The target is a pyocin immunity protein from the Pseudomonas putida group, possibly a single domain of it.

Target sequence: MNITQLKTYLDNLGRPLDELVAESIFPSGPILEPFPESLSIFIEPVPGLTASFWAETRAFESISVLLVEGFSEAPVYAHALPEPYSVCKSRESALKIFGEPMLSKGPFKMPIVLQELGGWDKFALTSMGYPELAIVVDYDVQLNVTGFAFTVKETGYERDRAEAQSLIAASEPHRS

The site is a sheet surface flanked by loops and a helix, and the binder has 63 residues and three helices. Every structure and every change in binding here comes from computation, not measurement.

Starting binder: GFPLFLFVKKQLEKIVEKYKDSKEKVLEEIELWERTLEELGHPNADNQMAIELIEYFKNKAKQ

Folding the sequences together gives this model.
């Protein structure tokens, strides 16, 4: 994917799926609903590239690129990315390019599999001219980059969890 | 695809088949995955959908 194609996706985060299909930004192909009434739906425009949408509003919330074959059946994205993402090969590079992360998780061991995940960082995409967006960078245990997700700063899922947590806090008599 | 969702889905299906004679063991194994994904806390749709799937399987196992 070249810089123009990536810019098109980033400029359209937040917009409804039906509008984006009508404008040929996404194909009219099958929409993947992982199970009935799932909170998110998604499409895979090409193998390894996944766009996700909040099912209630159909808003475009993230586009993800899988760079390294993992322990799942998910296909890897076979095409080049534009700079700086094409040269962002490690956490050290990600920190130089994107600055300090907003949120992070260090190395983590999955059940059943013998290998660990290297964690993830969430950065504001301000350095790339998108202060309203974030990028999530995934790592292996050597801190090599395994994937990117370009996302709205707050998804419908995150908003609903924050609301649910606020209702829990409001029900506690010592915290009014 | 969502690699974490697809992997977790496969593991949950294996758990239900492997321990079909024990609701308690099925719930125990599902709850391990629930704690794992909550600890990972990945801020993406992949992790979100995996957590939703876990809730679906957990509720079904309680019936």
């Amino acid at each position: 994917m070249n810089i123009t194609q990536l810019k098109t996706y980033l400029d359209n985060l937040g917009r409804p799926l039906d509008e984006l299909v009508a404008e040929s930004i996404f194909p009219s192909g099958p929409i993947l609903e992982p199970f009935p009434e799932s909170l998110s739906i998604f499409i895979e425009p090409v193998p390894g590239l996944t766009a996700s949408f909040w099912a209630e509003t159909r808003a475009f919330e993230s586009i993800s690129v899988l760079l390294v074959e993992g322990f799942s059946e998910a296909p890897v994205y076979a095409h080049a990315l534009p700079e700086p993402y094409s040269v962002c090969k490690s956490r050290e590079s990600a920190l130089k390019i994107f600055g300090e992360p907003m949120l992070s998780k260090g190395p983590f061991k999955m059940p059943i599999v013998l290998q660990e995940l290297g964690g993830w960082d969430k950065f504001a995409l301000t350095s790339m001219g998108y202060p309203e967006l974030a990028i999530v960078v995934d790592y292996d245990v050597q801190l090599n980059v395994t994937g990117f997700a370009f996302t709205v700063k707050e998804t419908g899922y995150e908003r609903d969890r924050a609301e649910a947590q606020s209702l829990i806090a409001a029900s506690e008599p010592h915290r009014s | 695809g969502f690699p974490l969702f697809l992997f977790v889905k496969k593991q949950l299906e294996k758990i239900v088949e492997k321990y079909k004679d024990s609701k308690e063991k099925v719930l125990e194994e599902i709850e391990l995955w629930e704690r794992t994904l909550e600890e990972l806390g990945h801020p993406n749709a992949d992790n979100q959908m995996a957590i939703e799937l876990i809730e679906y399987f957990k509720n079904k196992a309680k019936q």

Binder helix 1 faces the target loop around F71, helix 2 the loop around F108, and helix 3 the loop around F35. The starting binder is our first working design.

## Mutant 1

Changing G to H at position 1, F to L at 7, W to I at 33 and E to H at 52 is predicted to weaken binding greatly. The smaller I33 keeps target I112 but loses M110 and P111. H52 gives up packing on target F35 and a hydrogen bond to the L39 backbone. Either loss could matter.

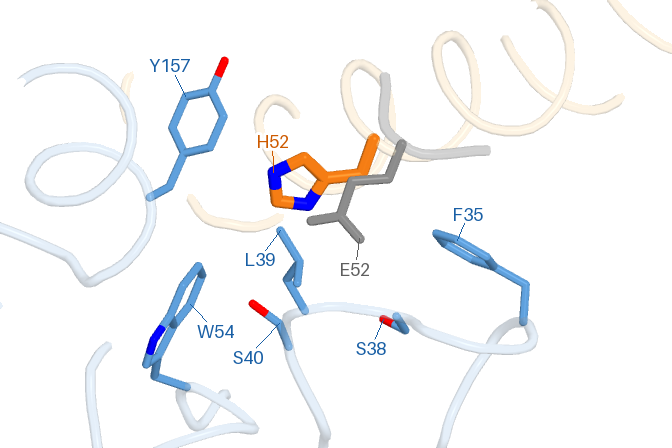
E to H at position 52 near target F35, L39 and Y157, with the old side chain gray, the new orange and target residues blue. Dashes in these pictures mark polar contacts in a single prediction; a bond that most other predictions lack is treated as absent in the text.

## Mutant 2

F to Q at position 2, with G to M at 41, is predicted to diminish binding. Glutamine retains target T50 but leaves F42, plausibly a better partner for an aromatic ring. Methionine, like the glycine, only grazes target W120.

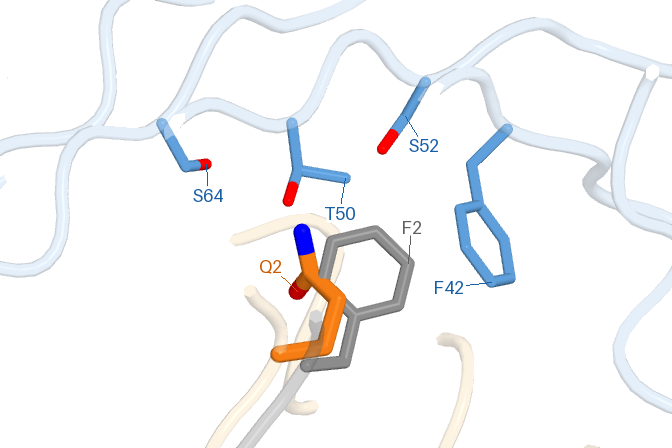
F to Q at position 2, beside target F42 and T50.

## Mutant 3

Substituting Q to A at position 11 and A to G at 45 is predicted to weaken binding. Only marginal contacts with target I112 and S52 disappear, which explains little. Glycine may destabilize helix 3.

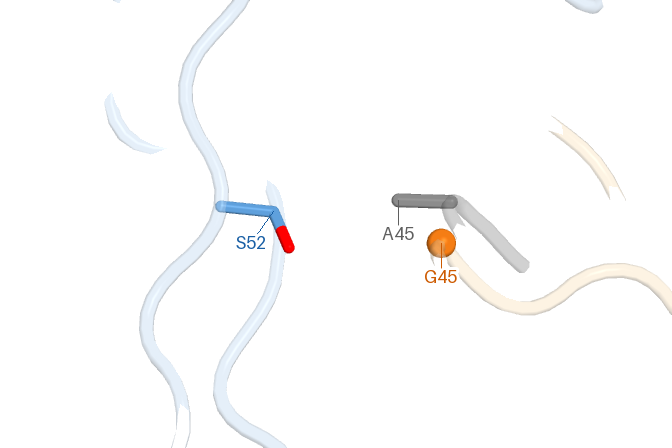
A to G at position 45, near target S52.

## Mutant 4

L to F at position 6 is predicted to strengthen binding. This helix 1 residue switches from target A74 to F42, where ring against ring probably gives better packing. Binder Q48 also gains hydrogen bonds to target T155 and E158. This becomes the working design.

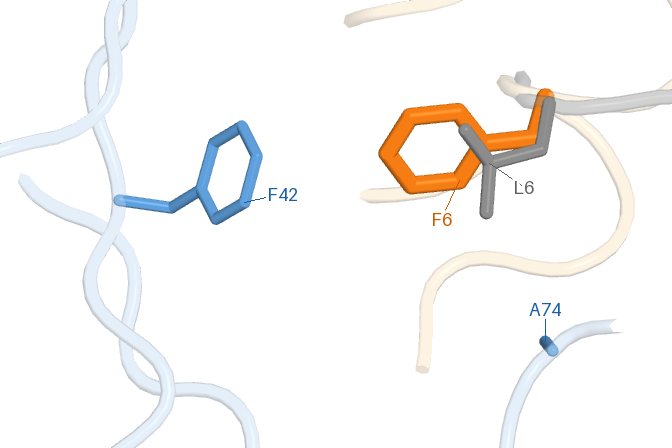
L to F at position 6, with target F42 and A74.

## Mutant 5

Together, T to M at position 36 and L to Y at 40 are predicted to diminish binding. M36 keeps the same partners, and Y40 extends its packing from target F108 to K105, L117 and W120. Elsewhere, binder W33 trades target P111 for I112, and Q48 loses its bond to T155. Perhaps two larger side chains crowd helix 2.

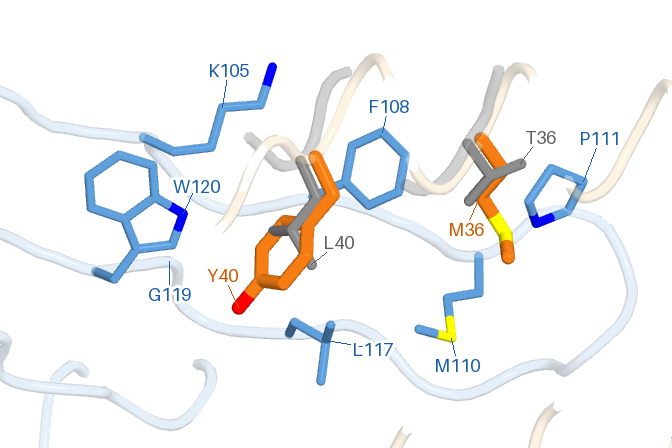
The substitutions at positions 36 and 40, near target F108, P111 and W120.

## Mutant 6

F to Y at position 6 and Y to M at 56 are predicted to weaken binding. Y6 loses target F42 and finds no stable partner, perhaps because its hydroxyl is hard to accommodate. M56 holds target F35 but lets go of P36.

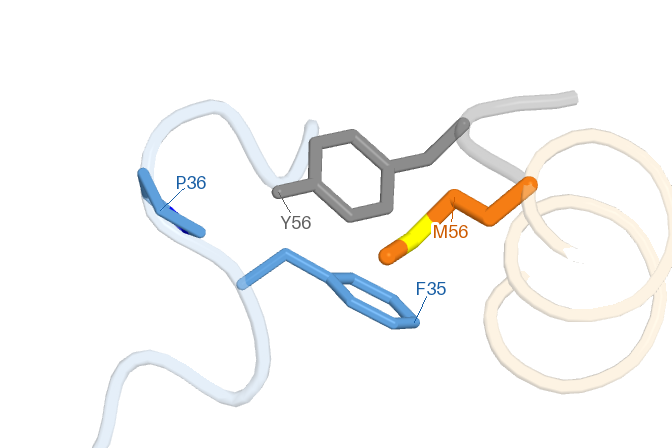
Y to M at position 56, beside target F35 and P36.

## Mutant 7

Pairing L to Y at position 40 with N to M at 47 is predicted to boost binding. Tyrosine again spreads across target K105, F108, L117 and W120, and here hydrogen-bonds to the G119 backbone. Methionine packs on target W120, where asparagine had no lasting contact. Both are carried forward. Set beside mutant 5, this suggests that M36 was unhelpful, that M47 helps, or both.

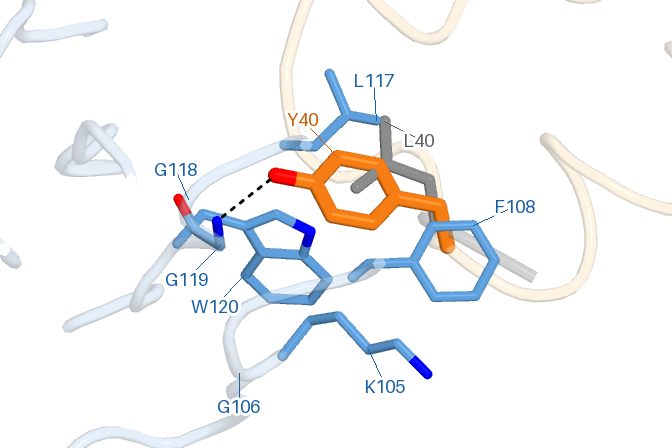
L to Y at position 40, among target F108, G119 and W120.

## Mutant 8

P to S at position 3, with T to V at 36, is predicted to diminish binding sharply. Serine exchanges packing on target L66 and A74 for hydrogen bonds to the F71 and S72 backbone. Valine keeps threonine's partners and adds target I112, but binder E38 loses a salt bridge to target R161. The contacts single out neither substitution.

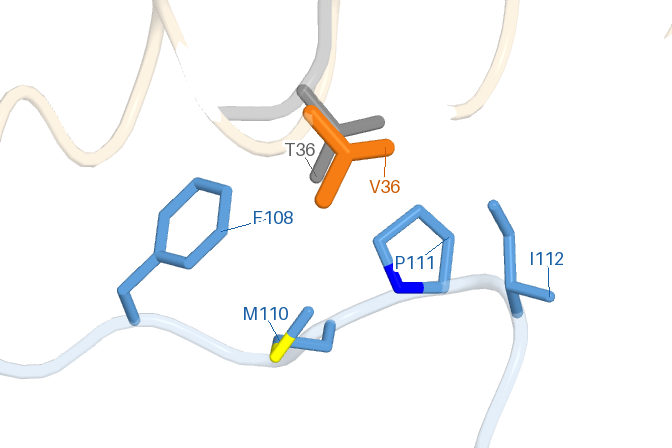
T to V at position 36, against target F108, M110, P111 and I112.

## Mutant 9

The combination of F to Y at position 2, P to G at 43, Q to E at 48 and Y to R at 56 is predicted to strengthen binding. Y2 hydrogen-bonds to target S52, and the G43 backbone to target K122. E48 forms a salt bridge with target R161, despite the like charge of nearby E158. R56 stays on target F35 and bonds to the backbone of P36 and E37.

Each trades some contact for a new polar interaction, though their contributions cannot be separated. All four enter the working design.

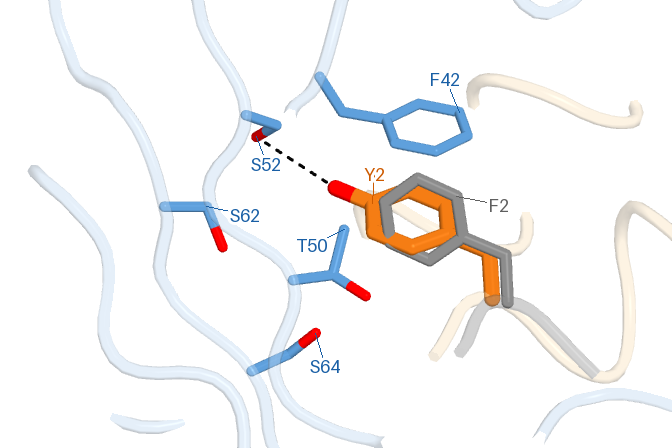
F to Y at position 2, near target F42, T50 and S52.

## Mutant 10

L to K at position 4, T to S at 36, N to H at 44 and E to Q at 52 are predicted to weaken binding greatly. K4 leaves target F71 for a salt bridge with D138, to which H44 remains bonded. Serine, lacking threonine's methyl, loses target F108, and Q52 loses S38 and a hydrogen bond to Y157. The salt bridge from binder E48 also breaks, so the damage looks distributed.

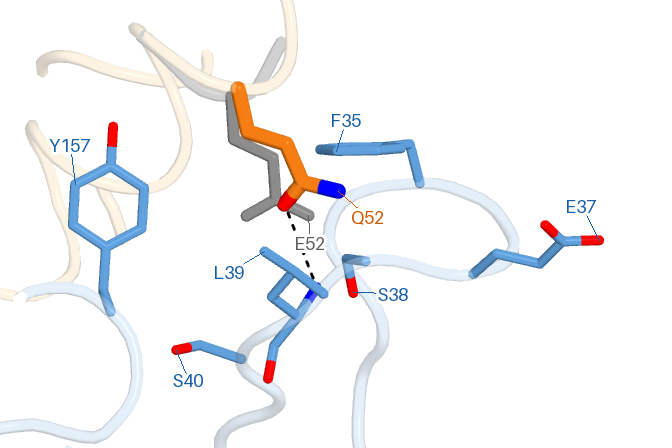
E to Q at position 52, with target S38, L39 and Y157.

## Mutant 11

Changing L to Q at position 4, E to M at 48, M to W at 49 and E to Q at 52 is predicted to diminish binding greatly. Q4 loses target F71, uncharged M48 cannot form the bridge to target R161, and Q52 drops the bond to target Y157. W49 moves from target P34 to F42, and the whole binder shifts, possibly to accommodate that bulk.

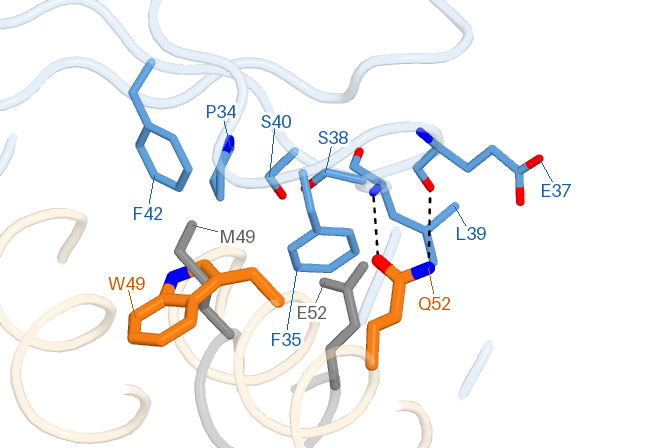
The substitutions at positions 49 and 52, near target P34, F35 and F42.

## Mutant 12

N to R at position 44 and E to R at 52 are predicted to weaken binding severely. R44 gains a salt bridge with target D138, but R52 loses target F35, S38 and the hydrogen bonds to L39 and Y157. Binder M47 also comes off target F108 and W120. The new charge pair apparently cannot compensate.

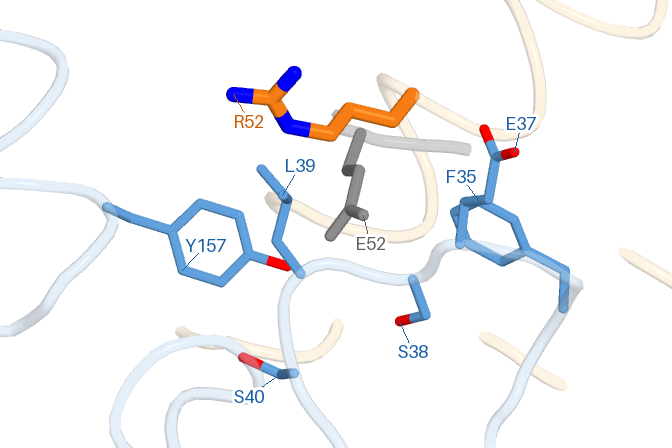
E to R at position 52, near target F35, L39 and Y157.

## Mutant 13

L to V at position 32, with Y to W at 40, is predicted to diminish binding. Valine still meets target P111. Tryptophan keeps target F108 and trades G106 for packing on L117 and W120. Farther away, binder K10 loses its salt bridge to target E73, hinting that the larger ring may reseat the binder.

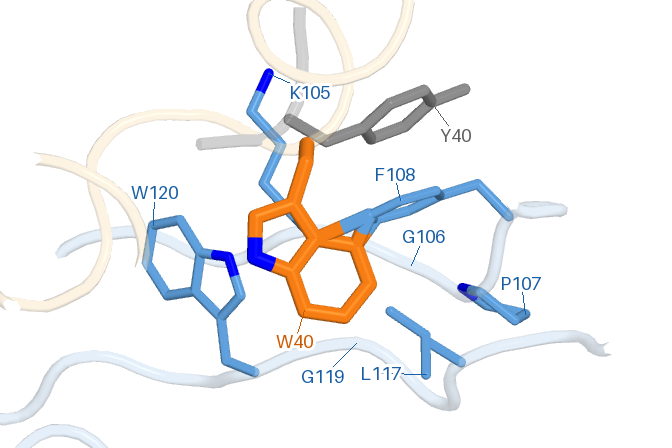
Y to W at position 40, among target F108, L117 and W120.

## Mutant 14

F to Q at position 5, L to A at 32, H to Y at 42 and E to Q at 48 are predicted to weaken binding greatly. Y42 preserves the hydrogen bond to target R161, but Q48 swaps its salt bridge there for a bond to T155. Q5 loses target F35 and A32 loses target P111, so thinner hydrophobic packing probably contributes.

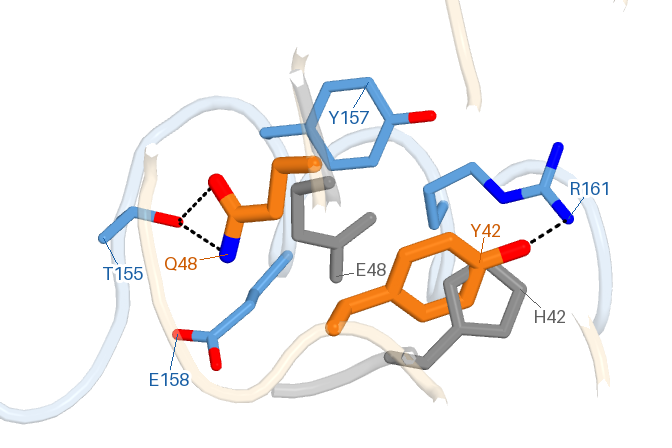
The substitutions at positions 42 and 48, beside target Y157 and R161.

## Mutant 15

P to S at position 3 leaves predicted binding about the same. Serine holds target L66 and adds hydrogen bonds to S72, while binder L4 slips off target F71. This casts suspicion on V36 in mutant 8, although the background has since changed. Proline stays.

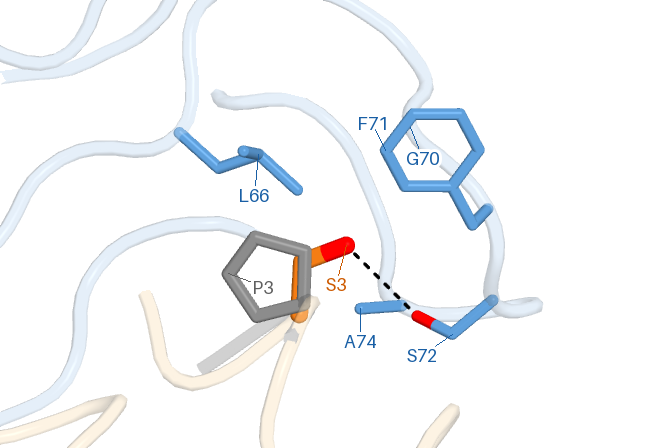
P to S at position 3, near target L66 and S72.

## Mutant 16

P to F at position 3, F to N at 7, E to K at 48 and E to Q at 52 are predicted to diminish binding drastically. The binder cannot be placed reliably, so the new contacts are unknown. Plausibly, asparagine cannot replace a ring against target F71, M110 and V113, and lysine repels target R161.

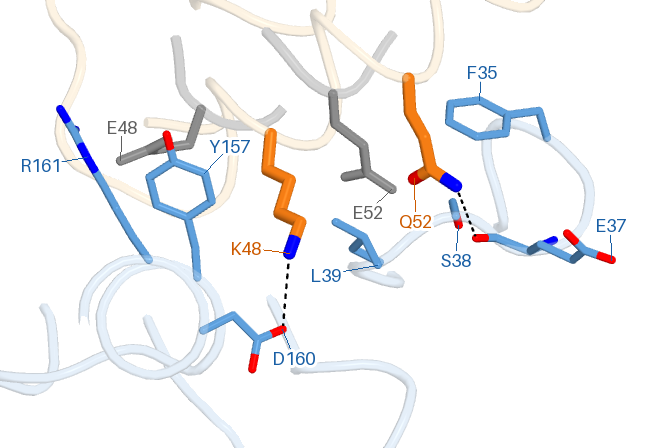
The substitutions at positions 48 and 52, with target L39, Y157 and R161.

## Mutant 17

Y to F at position 2, with I to V at 15, makes little difference to predicted binding. Phenylalanine gives up the hydrogen bond to target S52 and regains F42, while position 15 stays off the interface. The hydroxyl therefore seems dispensable. Neither substitution is adopted.

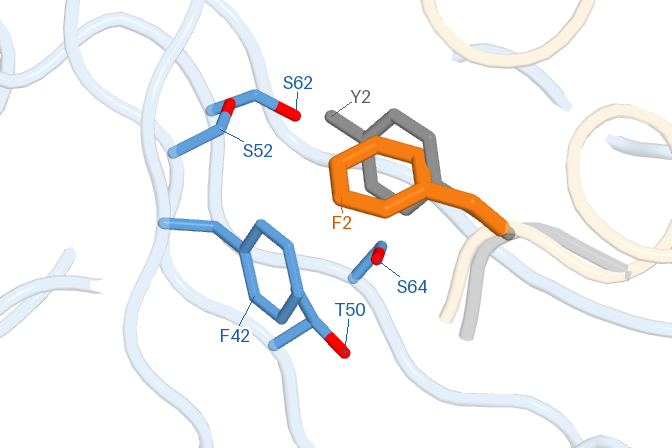
Y to F at position 2, beside target F42, T50 and S52.

## Mutant 18

K to R at position 9 leaves predicted binding essentially unchanged. Both side chains are positive and only brush target P34. Lysine stays.

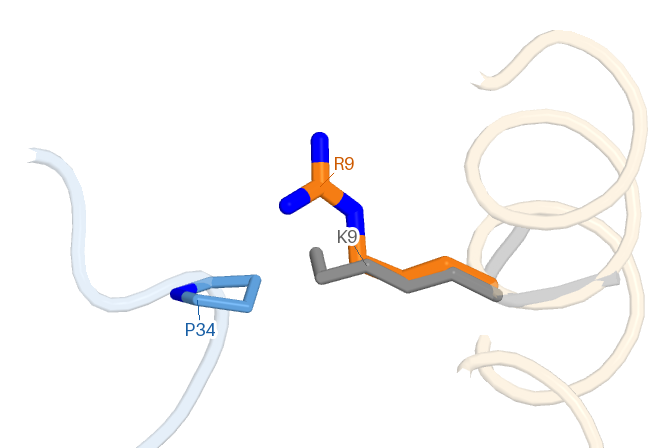
K to R at position 9, near target P34.

## What the predictions favor

The best design is mutant 9, which also carries the substitutions of mutants 4 and 7. It is predicted to bind far more strongly than the start, with a confidently modelled interface.

Final binder: GYPLFFFVKKQLEKIVEKYKDSKEKVLEEIELWERTLEEYGHGNADMEMAIELIERFKNKAKQ

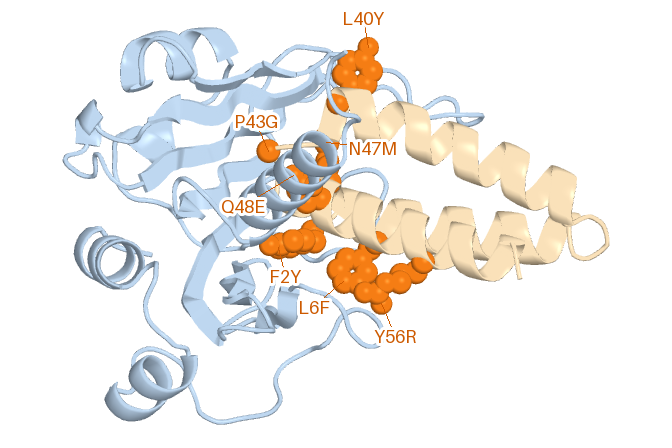
The final complex, with the target pale blue, the binder pale orange and changed side chains as orange spheres.

The predictions favor hydrophobic cover for the target's loops: binder F5 and L53 on target F35, binder L4 and F7 on target F71, and binder W33, T36, Y40 and M47 across target F108, M110, P111 and W120. Binder position 2 seems to want an aromatic ring. Position 6 prefers phenylalanine to leucine, the only gain isolated to one substitution, although its contact with target F42 is absent from the final model.

Among polar contacts, they favor binder E48 opposite target R161, E52 bonded to target L39 and Y157, and R56 along the backbone of target P36 and E37. Every mutant replacing binder T36, E48 or E52 is predicted to bind more weakly, though always with other substitutions present. The models argue against disturbing those three, making the hydrophobic residues of helix 1 polar, or giving up established packing for a new salt bridge to target D138.